# Designing a minibinder against an ImmA/IrrE family metallo-endopeptidase

A lone tryptophan on a loop stands out in the largely helical binding site of this ImmA/IrrE family metallo-endopeptidase.

Target sequence: MKTRKWPVLPRRVQCVGGPVVVKRRKGLLTEDGREAWGLWDAEHRTIWIAPRLRREMQWRVFFHEAMHVCLSDSGLENVLPVDGVEALCDAVASARIVERLG

Starting binder, with three helices: MVHFGKSSANEIYEQVDEDESIEEIIDKLESAIKELREKGSNYAPVREIIAFLEEIIEPLKRLRRRRRSKA

In silico complex, binder last:
């Protein structure tokens, strides 16, 4: 059984399409006005994460949004249906969390 | 940018059957790989993403085998 703490999120990550900044922001919303815990902002190359999340949840959100970055930078975000993109990003995040927890 | 991530994250922690969660994760990843191969296998970034997803799947498959080998 692992009891390790989750580290602090990086402030920057290098991605295929260039560096991405990781920042916090209150009041994140989707285009349809629903509450969001994370957002990939391609225009500003920023992953926005809701404040006050537990550290593990911050990492889950980060893994999810980082996969959006990978797909977007690769020109593949429009290849899959919207629901398929979200399911992939969730599955990647879940896999990364499960692997760490062991 | 859709909020399914929040729902999926909560599902992993709130589910009581880890074997079903791991199988669902593997199924989703394998389905995504299949779609990527069908729609873009000749494009180098597609091959790189597929390789990344396969690297993620392998530890999950090992964990699934251990849990299924008669707990």
């Amino acid at each position: 059984m692992k009891t390790r703490k989750w580290p602090v999120l990086p402030r920057r990550v290098q991605c295929v399409g260039g560096p991405v900044v990781v920042k916090r922001r209150k009041g994140l919303l989707t285009e349809d006005g629903r509450e969001a815990w994370g957002l990939w902002d391609a225009e500003h190359r920023t992953i926005w994460i809701a404040p006050r999340l537990r550290r593990e949840m911050q990492w889950r959100v980060f893994f999810h949004e980082a996969m959006h970055v990978c797909l977007s930078d690769s020109g593949l975000e429009n290849v899959l249906p919207v629901d398929g993109v979200e399911a992939l990003c969730d599955a990647v995040a879940s896999a990364r969390i499960v692997e760490r927890l062991g | 940018m859709v909020h399914f991530g929040k729902s999926s994250a909560n599902e992993i922690y709130e589910q009581v059957d880890e074997d079903e969660s791991i199988e669902e994760i593997i199924d989703k990843l394998e389905s995504a790989i299949k779609e990527l191969r069908e729609k873009g296998s000749n494009y180098a970034p597609v091959r790189e993403i597929i390789a990344f997803l396969e690297e993620i799947i392998e530890p999950l498959k090992r964990l699934r085998r251990r849990r299924r080998s008669k707990a």

All structures and binding effects here are computed, not measured, and may be mistaken. Each mutant edits the template, the best binder so far.

## Mutant 1

Does changing histidine 3 to phenylalanine and tyrosine 43 to histidine reduce affinity? No, predicted affinity seems steady. Both sit in loops. Phe3 trades the target's Thr30 for a graze with Leu39, and His43 lets go of its Leu76, suggesting neither old contact is essential.

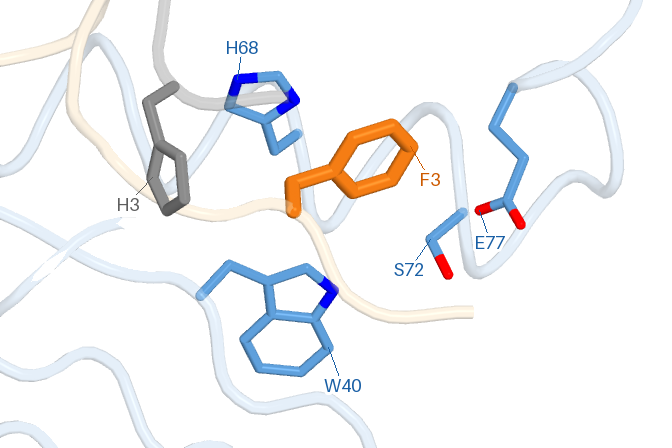
Histidine 3 to phenylalanine (old side chain gray, new orange), with the target's Trp40, His68, Ser72 and Glu77 in blue. In every panel, a dashed line is a polar contact in that particular model; the text goes by what most predictions agree on, which may be fewer bonds.

## Mutant 2

Would histidine 3 to phenylalanine with phenylalanine 52 to tyrosine help or hurt? Neither, really, in the prediction. Phe3 keeps the target's Thr30. In helix 3, Tyr52 retains the target's Met67 and adds a hydrogen bond to its Arg96, without evident benefit.

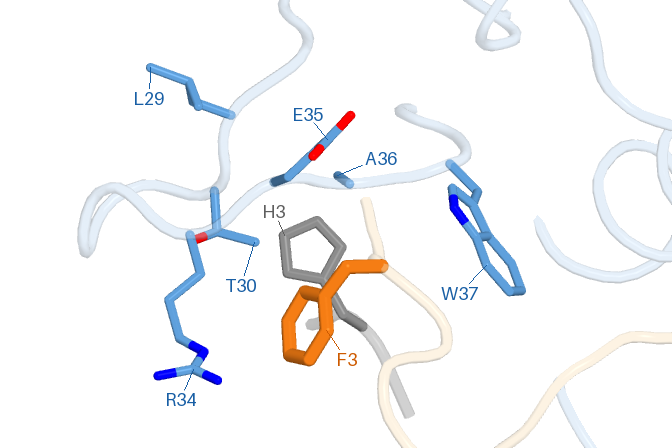
Histidine 3 to phenylalanine, near target Leu29, Thr30 and Trp37.

## Mutant 3

Is binding worse or better with phenylalanine 4 to leucine and leucine 53 to aspartate? Far worse, as modelled, and no reliable pose emerges. Phe4 only brushed the target's Glu86, while Leu53 lay against its Leu88. Burying a charge there could be costly.

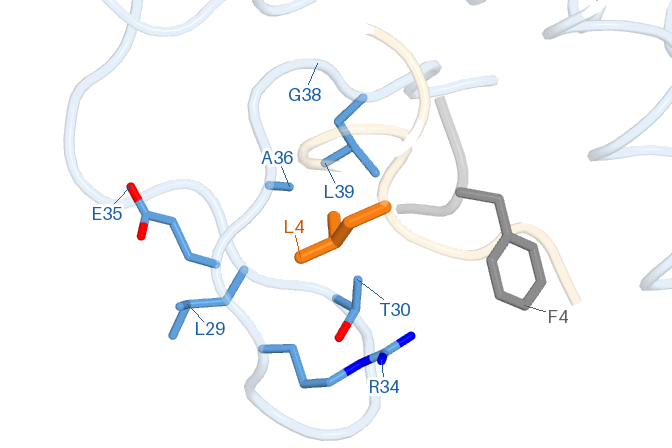
Phenylalanine 4 to leucine, overlaid on the template's pose near target Thr30, Glu35 and Leu39.

## Mutant 4

Does changing alanine 9 to valine and arginine 67 to tyrosine reduce affinity? Yes, predicted affinity falls, and the binder's placement becomes uncertain. Ala9 in helix 1 met the target's Met57, where a branched side chain may not fit. Arg67 hardly reached the target's Gly102.

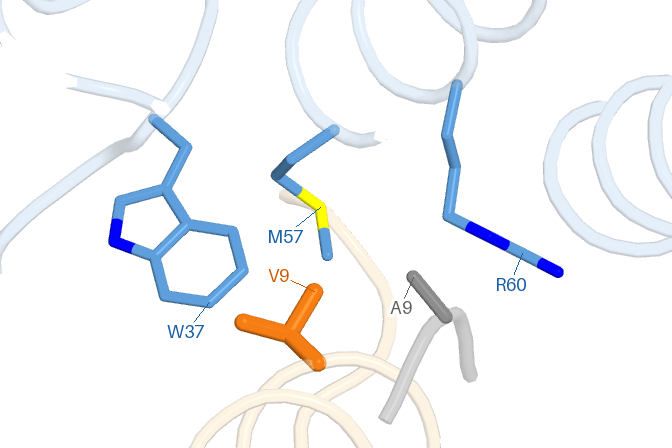
Alanine 9 to valine, overlaid on the template's pose near target Trp37, Met57 and Arg60.

## Mutant 5

Would leucine 29 to alanine with arginine 67 to isoleucine help or hurt? Hurt badly, the prediction says, leaving no dependable pose. Leu29 in helix 2 covered the target's Ala91 and Val92, and alanine may leave a hollow. The marginal Arg67 is also replaced in both this mutant and the previous one, so it could contribute.

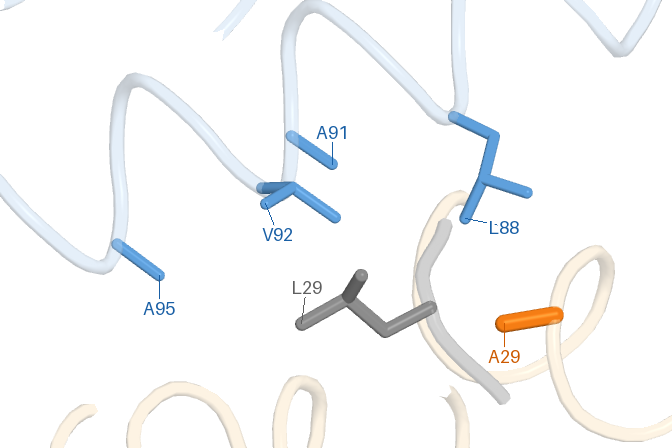
Leucine 29 to alanine, facing target Leu88, Ala91, Val92 and Ala95.

## Mutant 6

Is binding worse or better with valine 2 to aspartate and proline 59 to tyrosine? It is predicted to be much worse, with no settled pose. Val2 skimmed the target's His64, and Pro59 rested on its Glu99. Aspartate may be repelled by nearby target glutamates, or tyrosine may crowd helix 3's contact.

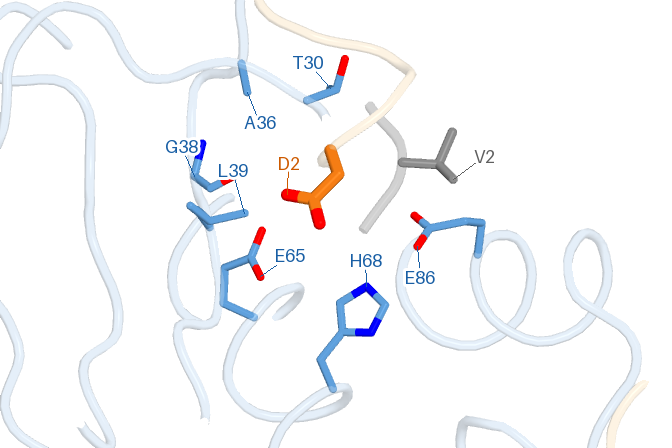
Valine 2 to aspartate, near target Glu65, His68 and Glu86.

## Mutant 7

Does changing leucine 36 to glutamine and isoleucine 49 to valine reduce affinity? Yes, computed affinity drops sharply, and the pose is unresolved. Ile49 leaned on the target's Leu76, which valine may struggle to reach. Leu36 had no stable target contact but might support the binder's fold.

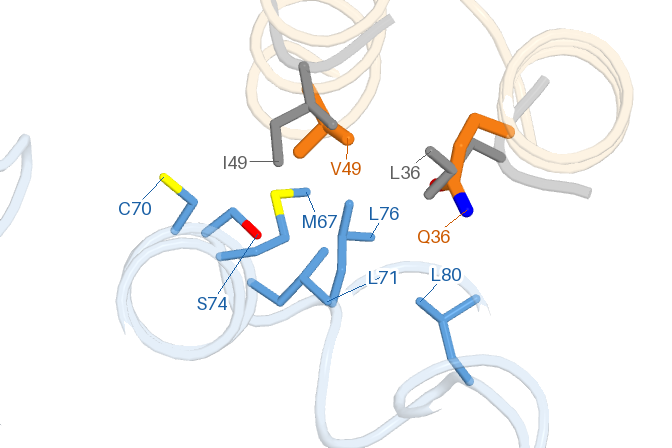
Leucine 36 to glutamine and isoleucine 49 to valine, near target Leu71, Leu76 and Leu80.

## Mutant 8

Would histidine 3 to threonine with isoleucine 56 to phenylalanine help or hurt? Hurt greatly, by prediction, with no trustworthy placement. His3 touched the target's Thr30 but has tolerated replacement before. Ile56 nestled against the target's Val92 and Arg96, where a ring may be too bulky.

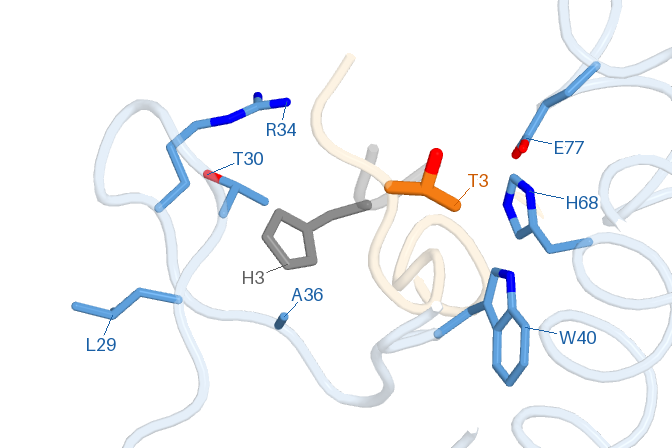
Histidine 3 to threonine, overlaid on the template's pose near target Thr30, Trp40 and His68.

## Mutant 9

Is binding worse or better with phenylalanine 4 to lysine and tyrosine 43 to histidine? Better, as predicted, and this becomes the template. Where Phe4 grazed the target's Glu86, Lys4 lays its long chain against Trp37, the site's tryptophan. The pose shifts, Ala9 leaves the target's Met57, and His43 loses its Leu76. The new tryptophan contact is a plausible cause, though neither edit is tested alone.

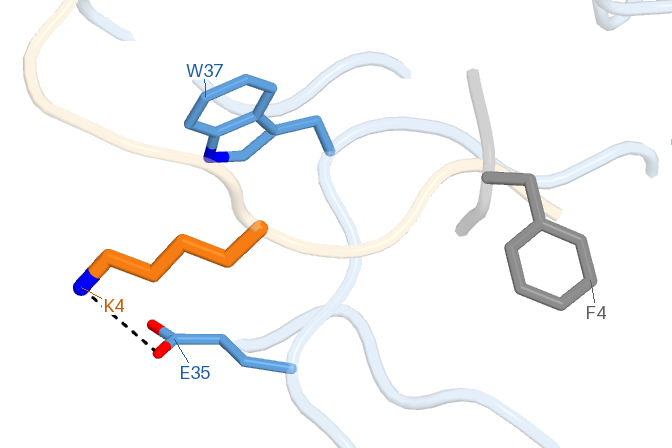
Phenylalanine 4 to lysine, beside target Glu35 and Trp37.

## Mutant 10

Does changing glutamate 11 to valine and leucine 29 to valine reduce affinity? Yes, modelled affinity decreases. Val29 keeps the target's Ala91 but loses Val92, as does the binder's Ile56 in the shifted pose. Position 11 merely swaps faint contacts. Together with the alanine mutant, this suggests position 29 needs leucine's reach.

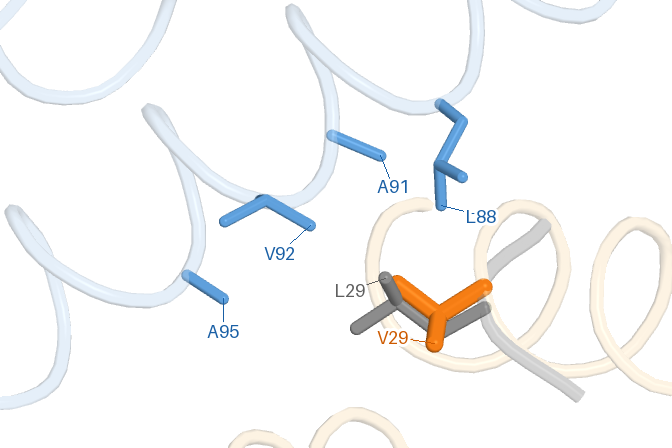
Leucine 29 to valine, facing target Leu88, Ala91, Val92 and Ala95.

## Mutant 11

Would glutamate 11 to asparagine with leucine 36 to glutamate help or hurt? Hurt severely, in the model, and no clear pose remains. Glu11 scarcely met the target's Trp37, whereas Leu36 in this template sits against its Leu80. Like glutamine earlier, glutamate may be too polar for this spot.

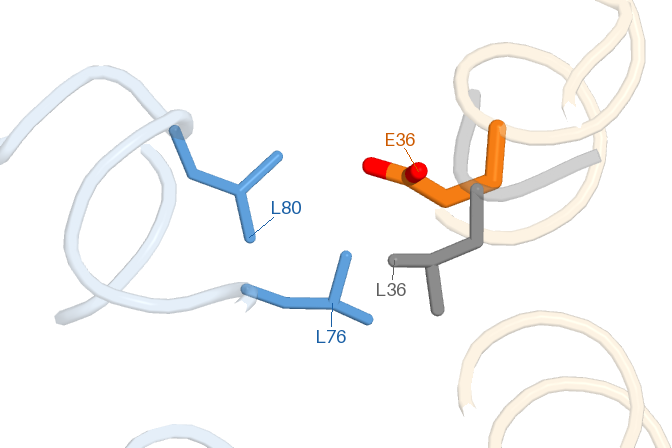
Leucine 36 to glutamate, near target Leu76 and Leu80.

## Mutant 12

Is binding worse or better with lysine 4 to tyrosine and isoleucine 49 to glutamate? Far worse, by computation. The pose shifts, and position 4 leaves the target's Trp37 for His64 and Glu86. Ile49 touched the target's Cys70, Leu71 and Leu76; Glu49 puts a charge among its Met67, Leu71 and Leu76. Either change could be responsible.

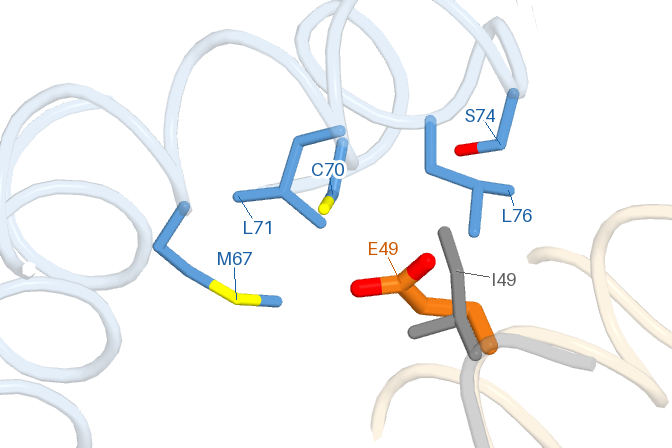
Isoleucine 49 to glutamate, among target Met67, Cys70, Leu71 and Leu76.

## Mutant 13

Does changing aspartate 19 to phenylalanine and isoleucine 56 to valine reduce affinity? No, expected affinity holds about level. Position 19 makes no lasting contact either way. Val56 gives up the target's Val92 and Arg96 and just brushes Ala95. The shifted pose adds a hydrogen bond from binder Ser7 to target Glu65, which may compensate.

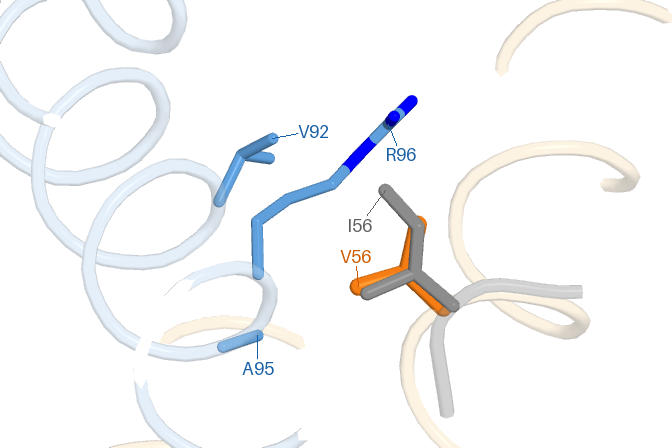
Isoleucine 56 to valine, near target Val92, Ala95 and Arg96.

## Mutant 14

Would valine 2 to phenylalanine with glutamate 35 to methionine help or hurt? Help, the prediction says, so this becomes the template. Phe2 keeps valine's contacts with the target's Trp37, Val61 and His64, reaches Arg60, and adds backbone hydrogen bonds to Gly38 and Glu65. Met35 extends from the target's Leu80 to Pro81, Gly84 and Leu88. Both plausibly bury more nonpolar surface, and their contributions cannot be separated.

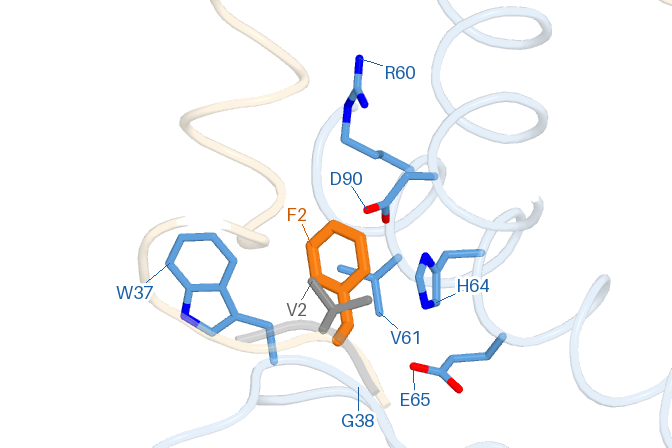
Valine 2 to phenylalanine, among target Trp37, Gly38, Arg60, Val61, His64 and Glu65.

## Mutant 15

Is binding worse or better with isoleucine 25 to valine and alanine 32 to serine? Neither; predicted binding is about unchanged. Val25 retains the target's Ser94 and Ala95 but loses Val98, while Ser32 still meets its Leu88. These modest changes in helix 2 seem tolerated.

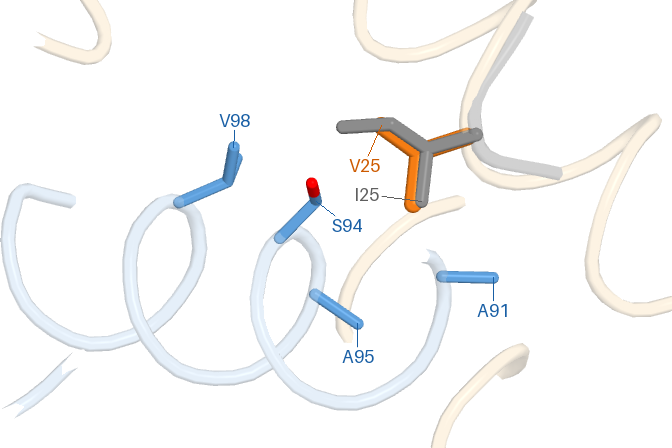
Isoleucine 25 to valine, near target Ser94, Ala95 and Val98.

## Mutant 16

Does changing valine 16 to asparagine and lysine 34 to alanine reduce affinity? No, computed affinity seems steady. Asn16 drops valine's contacts with the target's Ser94 and Val98, which are apparently dispensable. Position 34 has no firm target contact before or after.

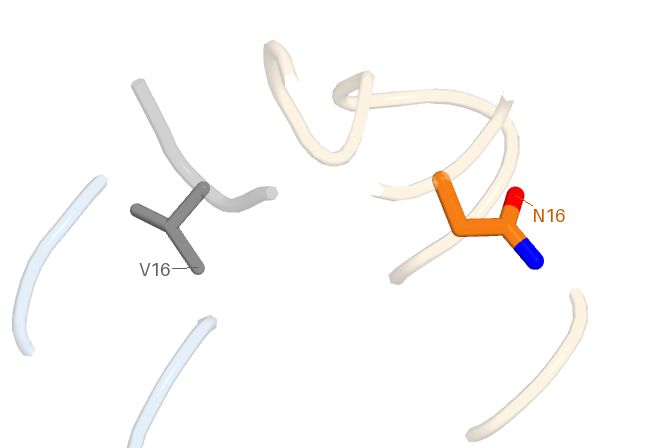
Valine 16 to asparagine, with no target residue near enough to draw.

## Mutant 17

Would isoleucine 12 to tryptophan with leucine 53 to phenylalanine help or hurt? Hurt heavily, as modelled, with no credible pose. Ile12 only grazed the target's Arg60, and Leu53 its Leu88 and Val92. Such light contacts explain little, though large rings might disrupt the binder's own packing.

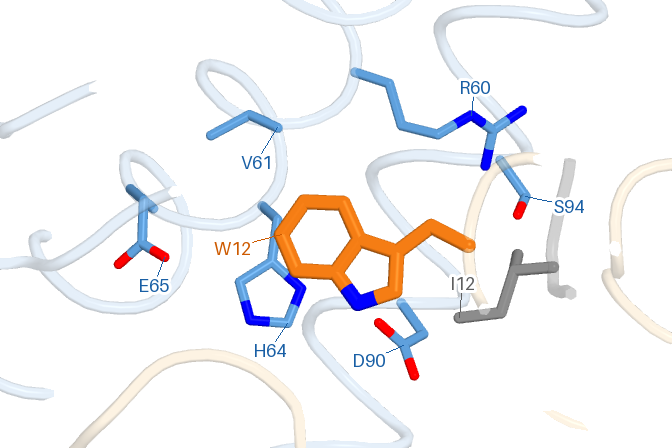
Isoleucine 12 to tryptophan, near target Arg60, Val61, His64 and Asp90.

## What does this target want from a binder?

The best design is mutant 14, predicted to bind far better than the start. It carries valine 2 to phenylalanine, phenylalanine 4 to lysine, glutamate 35 to methionine and tyrosine 43 to histidine.

Final sequence: MFHKGKSSANEIYEQVDEDESIEEIIDKLESAIKMLREKGSNHAPVREIIAFLEEIIEPLKRLRRRRRSKA

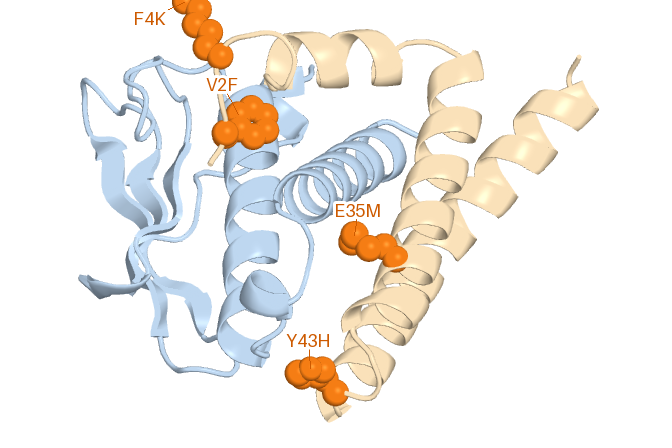
The final complex, target pale blue and binder pale orange, with side chains changed from the start as orange spheres.

The predictions favor an N-terminal loop that hydrogen-bonds along the target's backbone around Trp37. Binder Phe2 supplies a ring beside that tryptophan, and Lys4 lies against it while forming a salt bridge with the target's Glu35.

They also favor nonpolar side chains along helices 2 and 3: Leu29 on the target's Ala91 and Val92, Met35 and Leu36 on its Leu80 and Leu88, and isoleucine and leucine kept at 49 and 53. Binder positions 16, 19, 25, 32, 34 and 43 appear more forgiving.

The predictions disfavor acidic residues at 2, 36, 49 and 53, shorter side chains at 29 and 49, and added bulk at 9, 12, 53, 56 and 59. Because every edit comes paired with another, each of these preferences remains an inference.